# Mutating an antibody Fv against the McjB C-terminal domain

The starting design was an antibody Fv modelled against an Actinomycetes protein annotated as containing the C-terminal domain of McjB, the microcin J25-processing protein.

Target sequence: MSTLVALPEPIALTGREQLRGRTALLATRLLLARHRSHPDRLAAHLAVRARGFSRATAQQARHAQTVITTLSPRCGSGRGCLPRSIATALACRALYLTWPTWRVGMRYPPLMSHAWVQADGQPIGDDPEVIAAYTPTYTVGPEGAP

Starting design: VH: QVQLQESGAEVMKPGASVKISCKATGYDFFMFFAEWMKQRPGGGLEYIGEIAPGFGLTYYNEKFKGKATFTADTSSNTAYMQLSSLTSEDSAVYYCARYDGSNEYWGQGTTLTVSS VL: DIELTQSPATLSVTPGDSVSLSCRASQSDLYNFHWYQQKSHEPPRLLIKYRTTRQSGIPSRFSGSGSGTDFTLSINSVETEDFGMYFCGQTNSDPYTFGGGTKLEIK

Co-folded model of the target and the binder:
């Protein structure tokens, strides 16, 4: 469960941002419908989509996340961390030809999970100190991604 | 390794319609986008719009609304652009462009000539 | 519409020269700003995306720079395969627009 909200207000989007952001959200829904109960398969599918892309900058990843939360306010909520993280990565690919490092991690105690993206060594939309408490269990990035 | 093949050159009369195709191979079905551009002789490029074939989403530059219509056939991984009510101002090379994850690829172009 | 004005219209050089191509935008701070190359009878290809990021497979002699309204494509030690047209383009705001091009030709 995510405890962080990415951005509080929507922004005006270009036609390309709307089209590619909606596509990322729909693709995210399909991936989760098929693979939600199989995180290893989900990560493998994302790895295929990350292959060959350059590393995203934090600016790119933040803008991609803003596009996603503008189009899907649920992705901006605390319960939306997994779909937000996947849709943000796919939108970053679609908008910028880059991939932010996608992660799912666990913390204990208590046992909690979280999904997020990173770029330029920064978690995007999450407090870095909160993320530091999580141990990544899945990581999907382009080769050489921090 | 996306390969883009556009349909061949067309010579058309004013008032007719034409449909230009853009077939891709080796591309991810879900996150497939086909962008369309126009280049007149001696002129720069103009963006017409794009389609996301996997989900049927379209976007048109306002200048080309009513002129261009995008469709796609997902079974053949082919995007189409129809240009209607042709005039001599539609004479140009039309490109499709697609993105494979590493590079943006452009088709070879379709030359359209509209003449009386 | 964001207007992109390229200069010069034609740039005549000898292979081995270093050159800079200019593009001026009517609006400041275009992050989604790109450079394209188009050789005769070929489609355009993306060279530089997002002001400075070289596309995969593009030689290191190509580089992009600039901020505000002024953007530059630099080619160090021009090679014979580099001759052709160069366009700037922006996908920052609707509608997406392109410059008129600079022709790089042999002196």
């Amino acid at each position: 469960m995510s405890t962080l909200v990415a951005l509080p207000e929507p922004i005006a989007l270009t036609g390309r941002e709307q089209l590619r952001g909606r596509t990322a959200l729909l693709a995210t829904r399909l991936l989760l419908a098929r693979h939600r109960s199989h995180p290893d398969r989900l990560a493998a599918h994302l790895a295929v989509r990350a292959r060959g892309f350059s590393r995203a900058t934090a600016q790119q990843a933040r803008h991609a996340q803003t596009v996603i939360t503008t189009l899907s306010p649920r992705c901006g909520s605390g319960r939306g961390c997994l779909p937000r993280s996947i849709a943000t990565a796919l939108a970053c690919r679609a908008l910028y030809l880059t991939w932010p490092t996608w992660r799912v991690g666990m913390r204990y105690p208590p046992l909690m999970s979280h999904a997020w993206v990173q770029a330029d060594g920064q978690p995007i939309g999450d407090d870095p100190e909160v993320i530091a408490a999580y141990t990544p269990t899945y990581t999907v990035g382009p080769e050489g991604a921090p | 390794q996306v390969q883009l093949q556009e349909s061949g050159a067309e010579v058309m009369k004013p008032g007719a319609s034409v449909k230009i195709s853009c077939k891709a191979t080796g591309y991810d079905f879900f996150m497939f986008f086909a962008e369309w551009m126009k280049q007149r002789p001696g002129g720069g490029l103009e963006y017409i719009g794009e389609i996301a074939p996997g989900f049927g989403l379209t976007y048109y530059n306002e200048k080309f609304k009513g002129k261009a219509t995008f469709t796609a056939d997902t079974s053949s991984n082919t995007a189409y652009m129809q240009l209607s009510s042709l005039t001599s101002e539609d004479s140009a090379v039309y490109y499709c462009a697609r993105y494979d994850g590493s590079n943006e690829y452009w088709g070879q172009g379709t030359t359209l000539t509209v003449s009386s | 519409d964001i207007e992109l004005t390229q200069s010069p219209a034609t740039l005549s050089v000898t292979p081995g020269d270093s050159v800079s191509l200019s593009c001026r935008a009517s609006q400041s701070d275009l992050y989604n700003f790109h450079w394209y190359q188009q050789k005769s009878h070929e489609p355009p290809r993306l060279l530089i995306k997002y002001r400075t990021t070289r596309q995969s497979g593009i030689p290191s002699r190509f580089s992009g720079s600039g901020s505000g309204t002024d953007f530059t494509l630099s080619i160090n030690s021009v090679e014979t395969e580099d001759f052709g047209m160069y366009f700037c383009g922006q996908t920052n705001s609707d509608p997406y627009t392109f410059g008129g091009g600079t022709k790089l030709e042999i002196k």

With each chain numbered sequentially, VH Met31, Phe33, Phe55 and Leu57 covered the target's helical face around Leu19 and Thr23. VH Glu35 paired with target Arg16 and Arg20, and VH Glu50 with Arg20. VL reached the target around Thr14, Gln60 and Tyr96. All structures and outcomes here were computer predictions, and none was checked by experiment.

## VL T91D

VL Thr91, in CDR-L3, only grazed target Arg16. Aspartate ranked better and was carried forward. It packed against Arg16 and formed a salt bridge. An unhindered polar tip may have suited the arginine better than branched threonine, though the charge itself need not have been responsible.

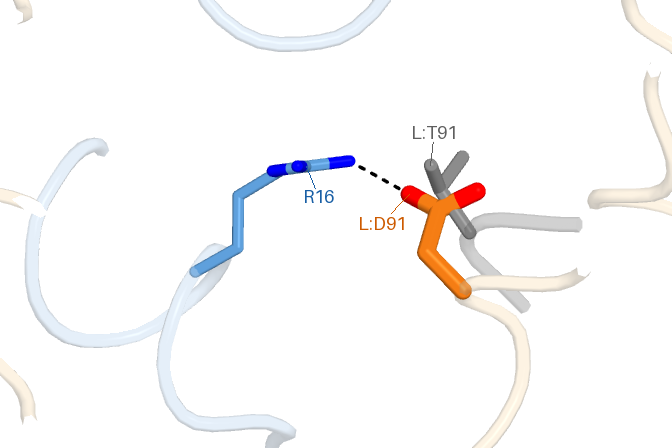
VL T91D beside target Arg16, with the old side chain gray, the new one orange and the target blue. Each close-up shows one of several predicted models, with close polar atoms joined by dashes; only those that persist from model to model count as bonds in the text.

## VH F55L and VL Y50V

VH Phe55 lay against target Thr23, Leu26, Ala27 and Leu30, while VL Tyr50 packed on target Tyr96 and hydrogen-bonded to the Leu95 backbone. Predicted affinity fell sharply. Leu55 kept only Thr23 and Leu26, Val50 hardly reached the tyrosine, and VL Tyr96 lost its hydrogen bonds. The smaller side chains probably left gaps, but their effects could not be separated.

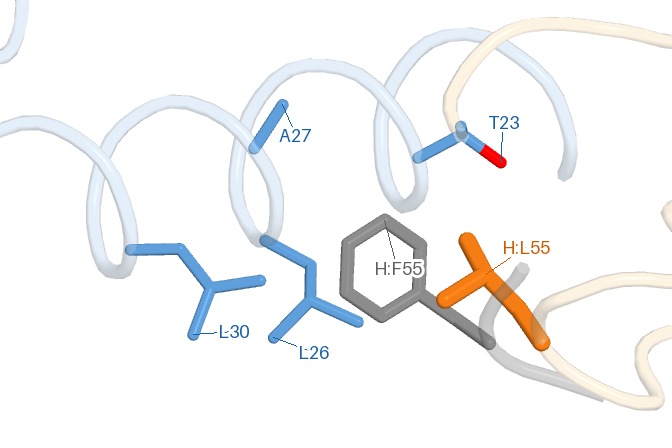
VH F55L with target Thr23, Leu26, Ala27 and Leu30.

## VH S102T

VH Ser102, in CDR-H3, brushed target Leu97. Threonine ranked about the same, so serine stayed. Thr102 just reached target Gly52, apparently trading one marginal contact for another.

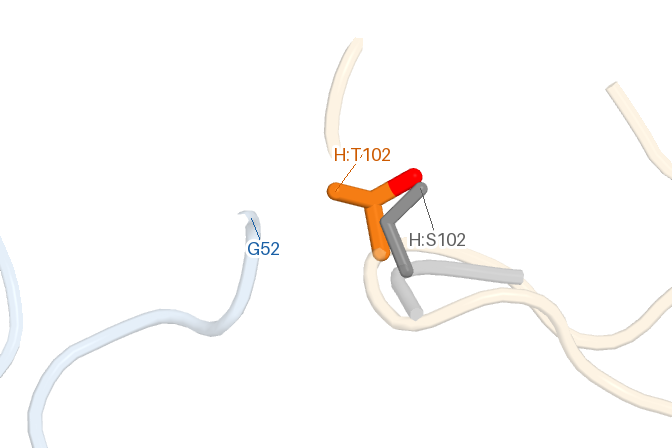
VH S102T near target Gly52.

## VH G101P

VH Gly101 made faint contact with target Gly52, Phe53 and Leu97. The proline variant ranked worse. Pro101 packed on Gly52 and Phe53, but the VH Glu35 salt bridge to Arg16 disappeared, as did hydrogen bonds from VL Tyr31 and Tyr50. The loop may have needed glycine's flexibility or small size.

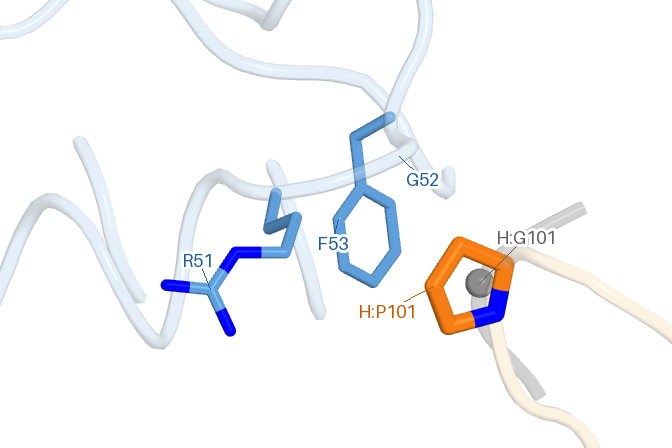
VH G101P with target Arg51, Gly52 and Phe53.

## VH Y99E and N103D

In CDR-H3, Tyr99 packed against target Arg20 and Leu97, and Asn103 had no lasting contact. Predicted affinity rose, and both mutations joined the best design so far. Glu99 still packed on Leu97, which Asp103 merely skimmed. Extra negative charge plausibly suited this arginine-rich surface, although no new salt bridge appeared.

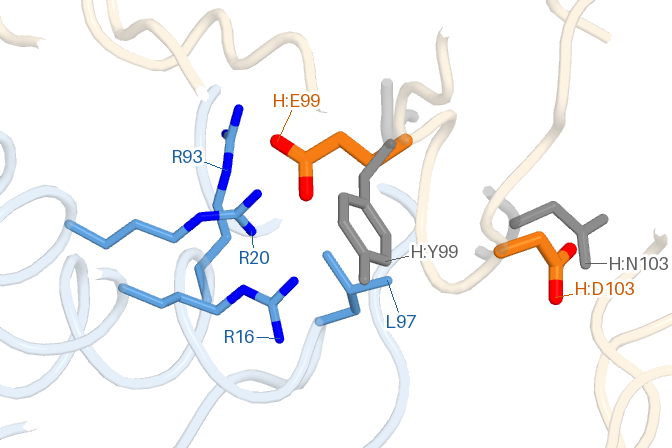
VH Y99E and N103D with target Arg16, Arg20, Arg93 and Leu97.

## VL D91Q

VL Asp91 held its salt bridge to target Arg16. Glutamine left the ranking essentially unchanged, and aspartate was retained. Gln91 only grazed Thr14 and Arg16, while VH Ser102 gained packing on target Leu97. The salt bridge therefore seemed dispensable.

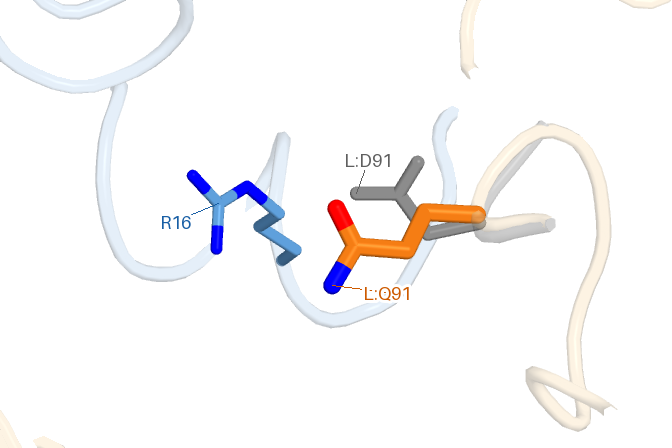
VL D91Q beside target Arg16.

## VH F32R

VH Phe32, in CDR-H1, had no consistent contact with the target. Arginine ranked better and was kept. It sat near target Arg93, a pairing of like charges that could not explain the gain. The benefit may have been indirect: VH Met31 gained a backbone hydrogen bond to Arg93, and VH Phe30 shifted from target Leu30 to Arg49.

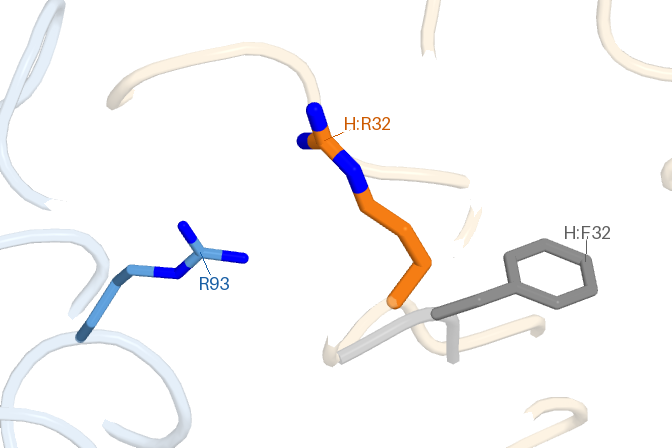
VH F32R near target Arg93.

## VH G101E and S102G

VH Gly101 still brushed target Gly52, Phe53 and Leu97. In the best design so far, VH Ser102 now packed on Leu97 and hydrogen-bonded to the Ser54 side chain and both residues' backbones. The double mutation lowered predicted affinity. Both new residues made only glancing contacts. Losing serine's bonds was a likely cost, though replacing Gly101 could also have contributed.

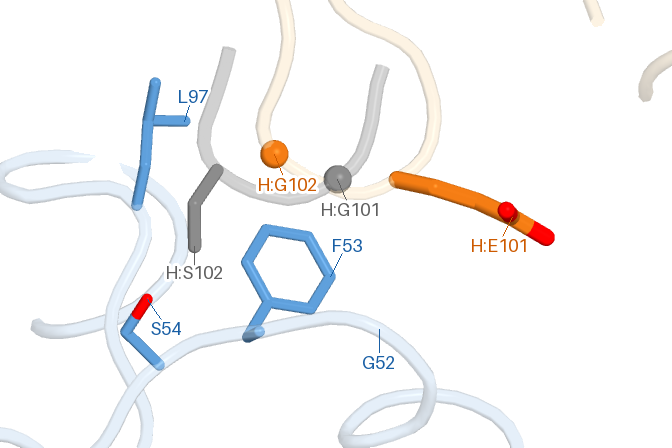
VH S102G and G101E with target Gly52, Phe53, Ser54 and Leu97.

## VL Y31N

VL Tyr31, in CDR-L1, rested on target Gln59 and Tyr96 and hydrogen-bonded to Gln60. Asparagine ranked worse, even though VH Glu99 gained a salt bridge to target Arg20. Asn31 scarcely met Gln59 and Tyr96, and was probably too short to replace the ring and its hydroxyl.

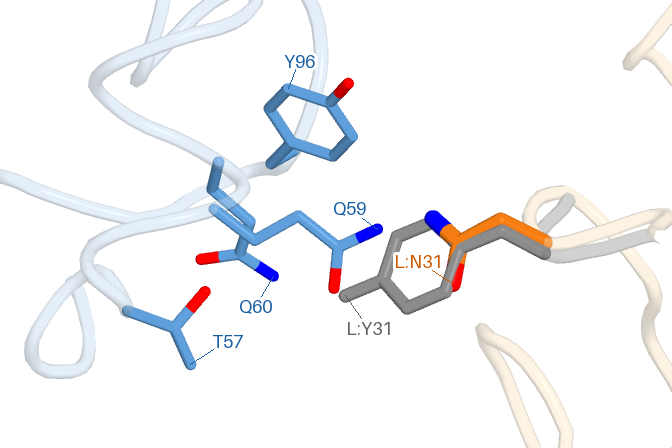
VL Y31N with target Thr57, Gln59, Gln60 and Tyr96.

## VH S102L

VH Ser102 linked target Ser54 and Leu97 through hydrogen bonds. With leucine, predicted affinity dropped. Leu102 sat loosely by Gly52, Ser54 and Leu97, with no hydroxyl to offer. Together with threonine's earlier tolerance, this suggested a preference for a small hydroxyl-bearing residue.

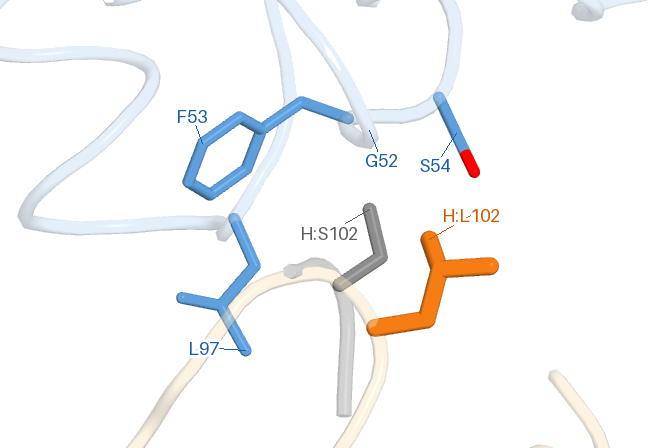
VH S102L with target Gly52, Phe53, Ser54 and Leu97.

## VH D28P and L57Y

VH Asp28 by now barely reached target Arg49, whereas VH Leu57 packed against Leu19, Arg22 and Thr23. This variant ranked far worse. It could not be placed reliably on the target, so its contacts were unknown. Proline might have distorted CDR-H1, or tyrosine might have crowded the target helix.

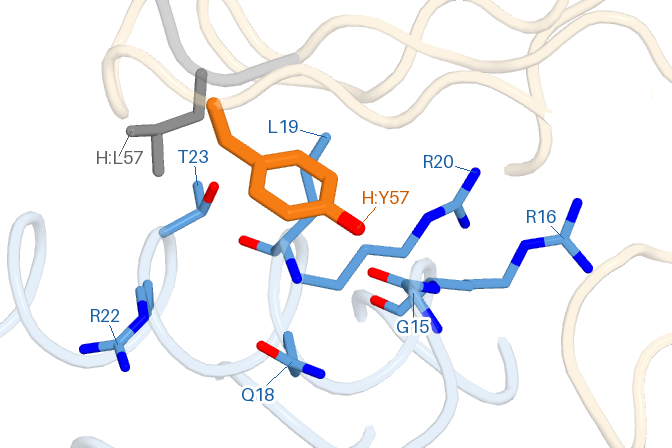
VH L57Y, laid onto the earlier design's pose, with target residues including Leu19, Arg22 and Thr23.

## VH D103N and VL Y96P

VH Asp103 skimmed target Leu97. VL Tyr96 packed on target Arg16 and hydrogen-bonded to its backbone and to Thr14. Predicted affinity held about level, and neither mutation was adopted. Asn103 still skimmed Leu97. Pro96 kept the packing without the bonds, while VH Tyr47 and Tyr59 gained contact with Arg16, perhaps compensating. Restoring Asn103 without evident cost hinted that Y99E had mattered more in the earlier pair, though neither was tested alone.

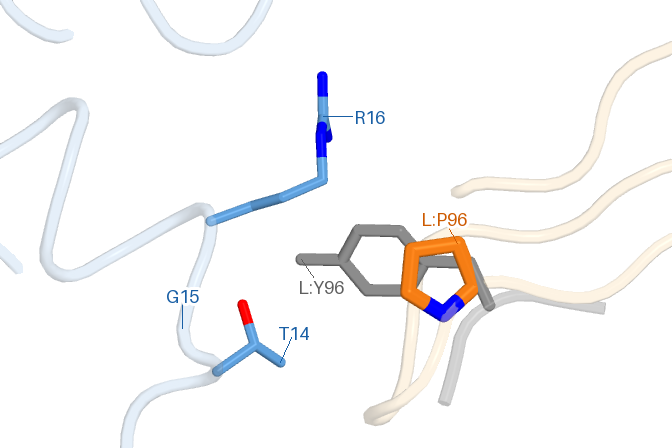
VL Y96P with target Thr14, Gly15 and Arg16.

## VL Y31D

VL Tyr31 spanned target Gln59, Gln60 and Tyr96. Placing aspartate there gave a worse ranking. Asp31 hydrogen-bonded to Gln59 but lost the other two residues, suggesting that one polar contact could not replace the ring's broad coverage.

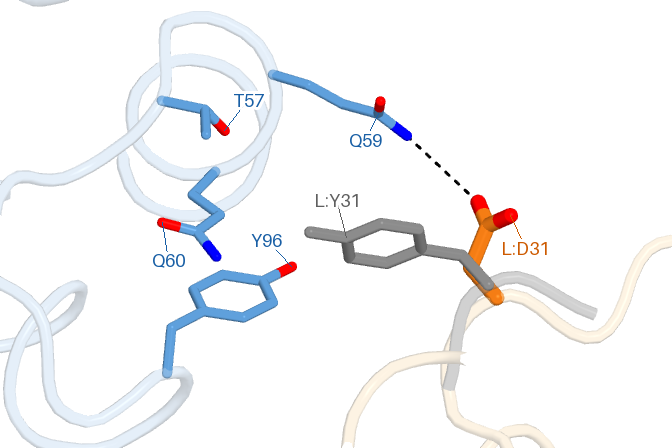
VL Y31D with target Thr57, Gln59, Gln60 and Tyr96.

## VH F30W and VL Y31Q

VH Phe30 packed on target Ala27 and Arg49, with a backbone hydrogen bond to Arg93. VL Tyr31 contacted target Gln59, Gln60 and Tyr96. Predicted affinity fell. Trp30 added packing on Leu90 and Arg93, but Gln31 only brushed Gln59. Given the other substitutions at VL position 31, losing tyrosine was the likelier cause, and tryptophan's own effect remained unknown.

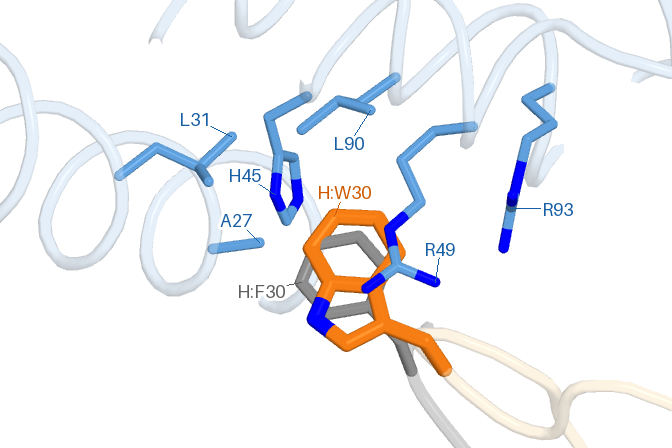
VH F30W with target residues including Ala27, Arg49, Leu90 and Arg93.

## VH E50W

VH Glu50, in CDR-H2, formed salt bridges with target Arg16 and Arg20 and packed on Leu19. Tryptophan ranked far worse, and no dependable arrangement of the complex emerged. Removing the charge beside two arginines, adding a bulky ring, or both probably disrupted the site.

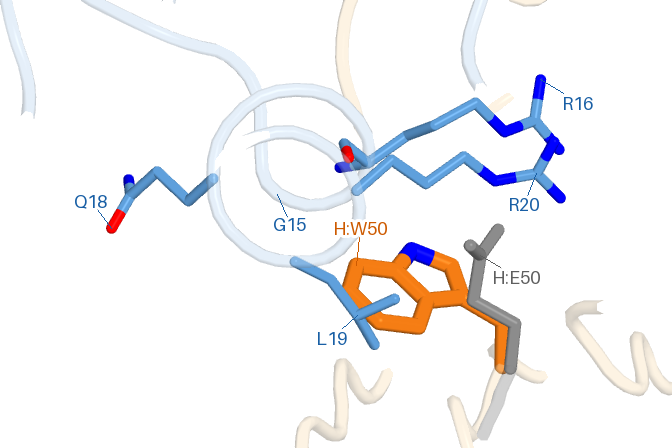
VH E50W, laid onto the earlier design's pose, with target residues including Arg16, Leu19 and Arg20.

## VH Y59F

VH Tyr59 lay against target Gly15 and Leu19. Phenylalanine made no appreciable difference to the ranking, and tyrosine remained. Both contacts survived, so the hydroxyl appeared to contribute little.

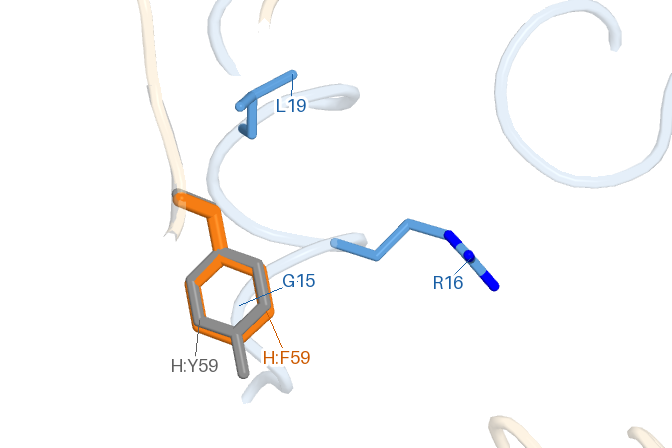
VH Y59F with target Gly15, Arg16 and Leu19.

## The best design overall

The best design carried VL T91D with VH F32R, Y99E and N103D. It ranked far better than the start, and its interface was predicted with confidence.

Final design: VH: QVQLQESGAEVMKPGASVKISCKATGYDFFMRFAEWMKQRPGGGLEYIGEIAPGFGLTYYNEKFKGKATFTADTSSNTAYMQLSSLTSEDSAVYYCAREDGSDEYWGQGTTLTVSS VL: DIELTQSPATLSVTPGDSVSLSCRASQSDLYNFHWYQQKSHEPPRLLIKYRTTRQSGIPSRFSGSGSGTDFTLSINSVETEDFGMYFCGQDNSDPYTFGGGTKLEIK

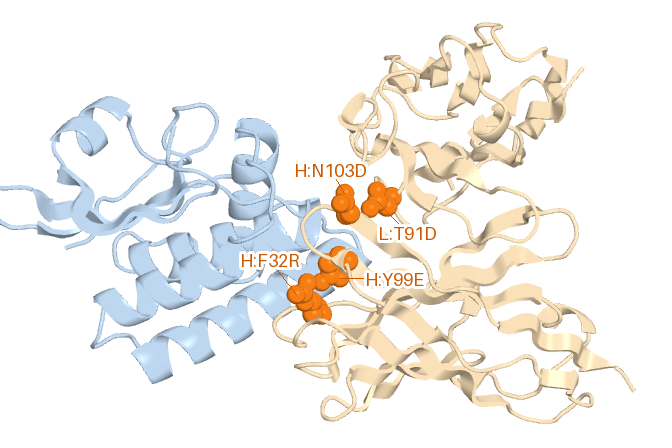
The final complex, with the target pale blue, the binder pale orange and side chains that differ from the start as orange spheres.

## What the target wanted from a binder

The predictions favored acidic side chains facing target Arg16 and Arg20, supplied by VH Glu35 and Glu50, with aspartate or glutamine at VL position 91. Alongside them, VH Phe30, Met31, Phe33, Phe55 and Leu57 provided hydrophobic cover from target Leu19 to Ala27, and either phenylalanine or tyrosine served at VH position 59.

Near target Gly52, Ser54 and Leu97, the preferred CDR-H3 had Gly101, a small hydroxyl-bearing residue at 102 and, less certainly, Glu99. Around target Gln60 and Tyr96, the models favored VL Tyr31 and possibly VL Tyr50. VH Arg32 was preferred to phenylalanine, perhaps through its effect on CDR-H1.

The changes to avoid were tryptophan at VH position 50, smaller polar replacements for VL Tyr31, proline at VH position 101 and leucine at 102. VH F55L with VL Y50V, and VH D28P with L57Y, were strongly disfavored as pairs. Added contacts alone did not guarantee higher predicted affinity, especially when established ones were lost.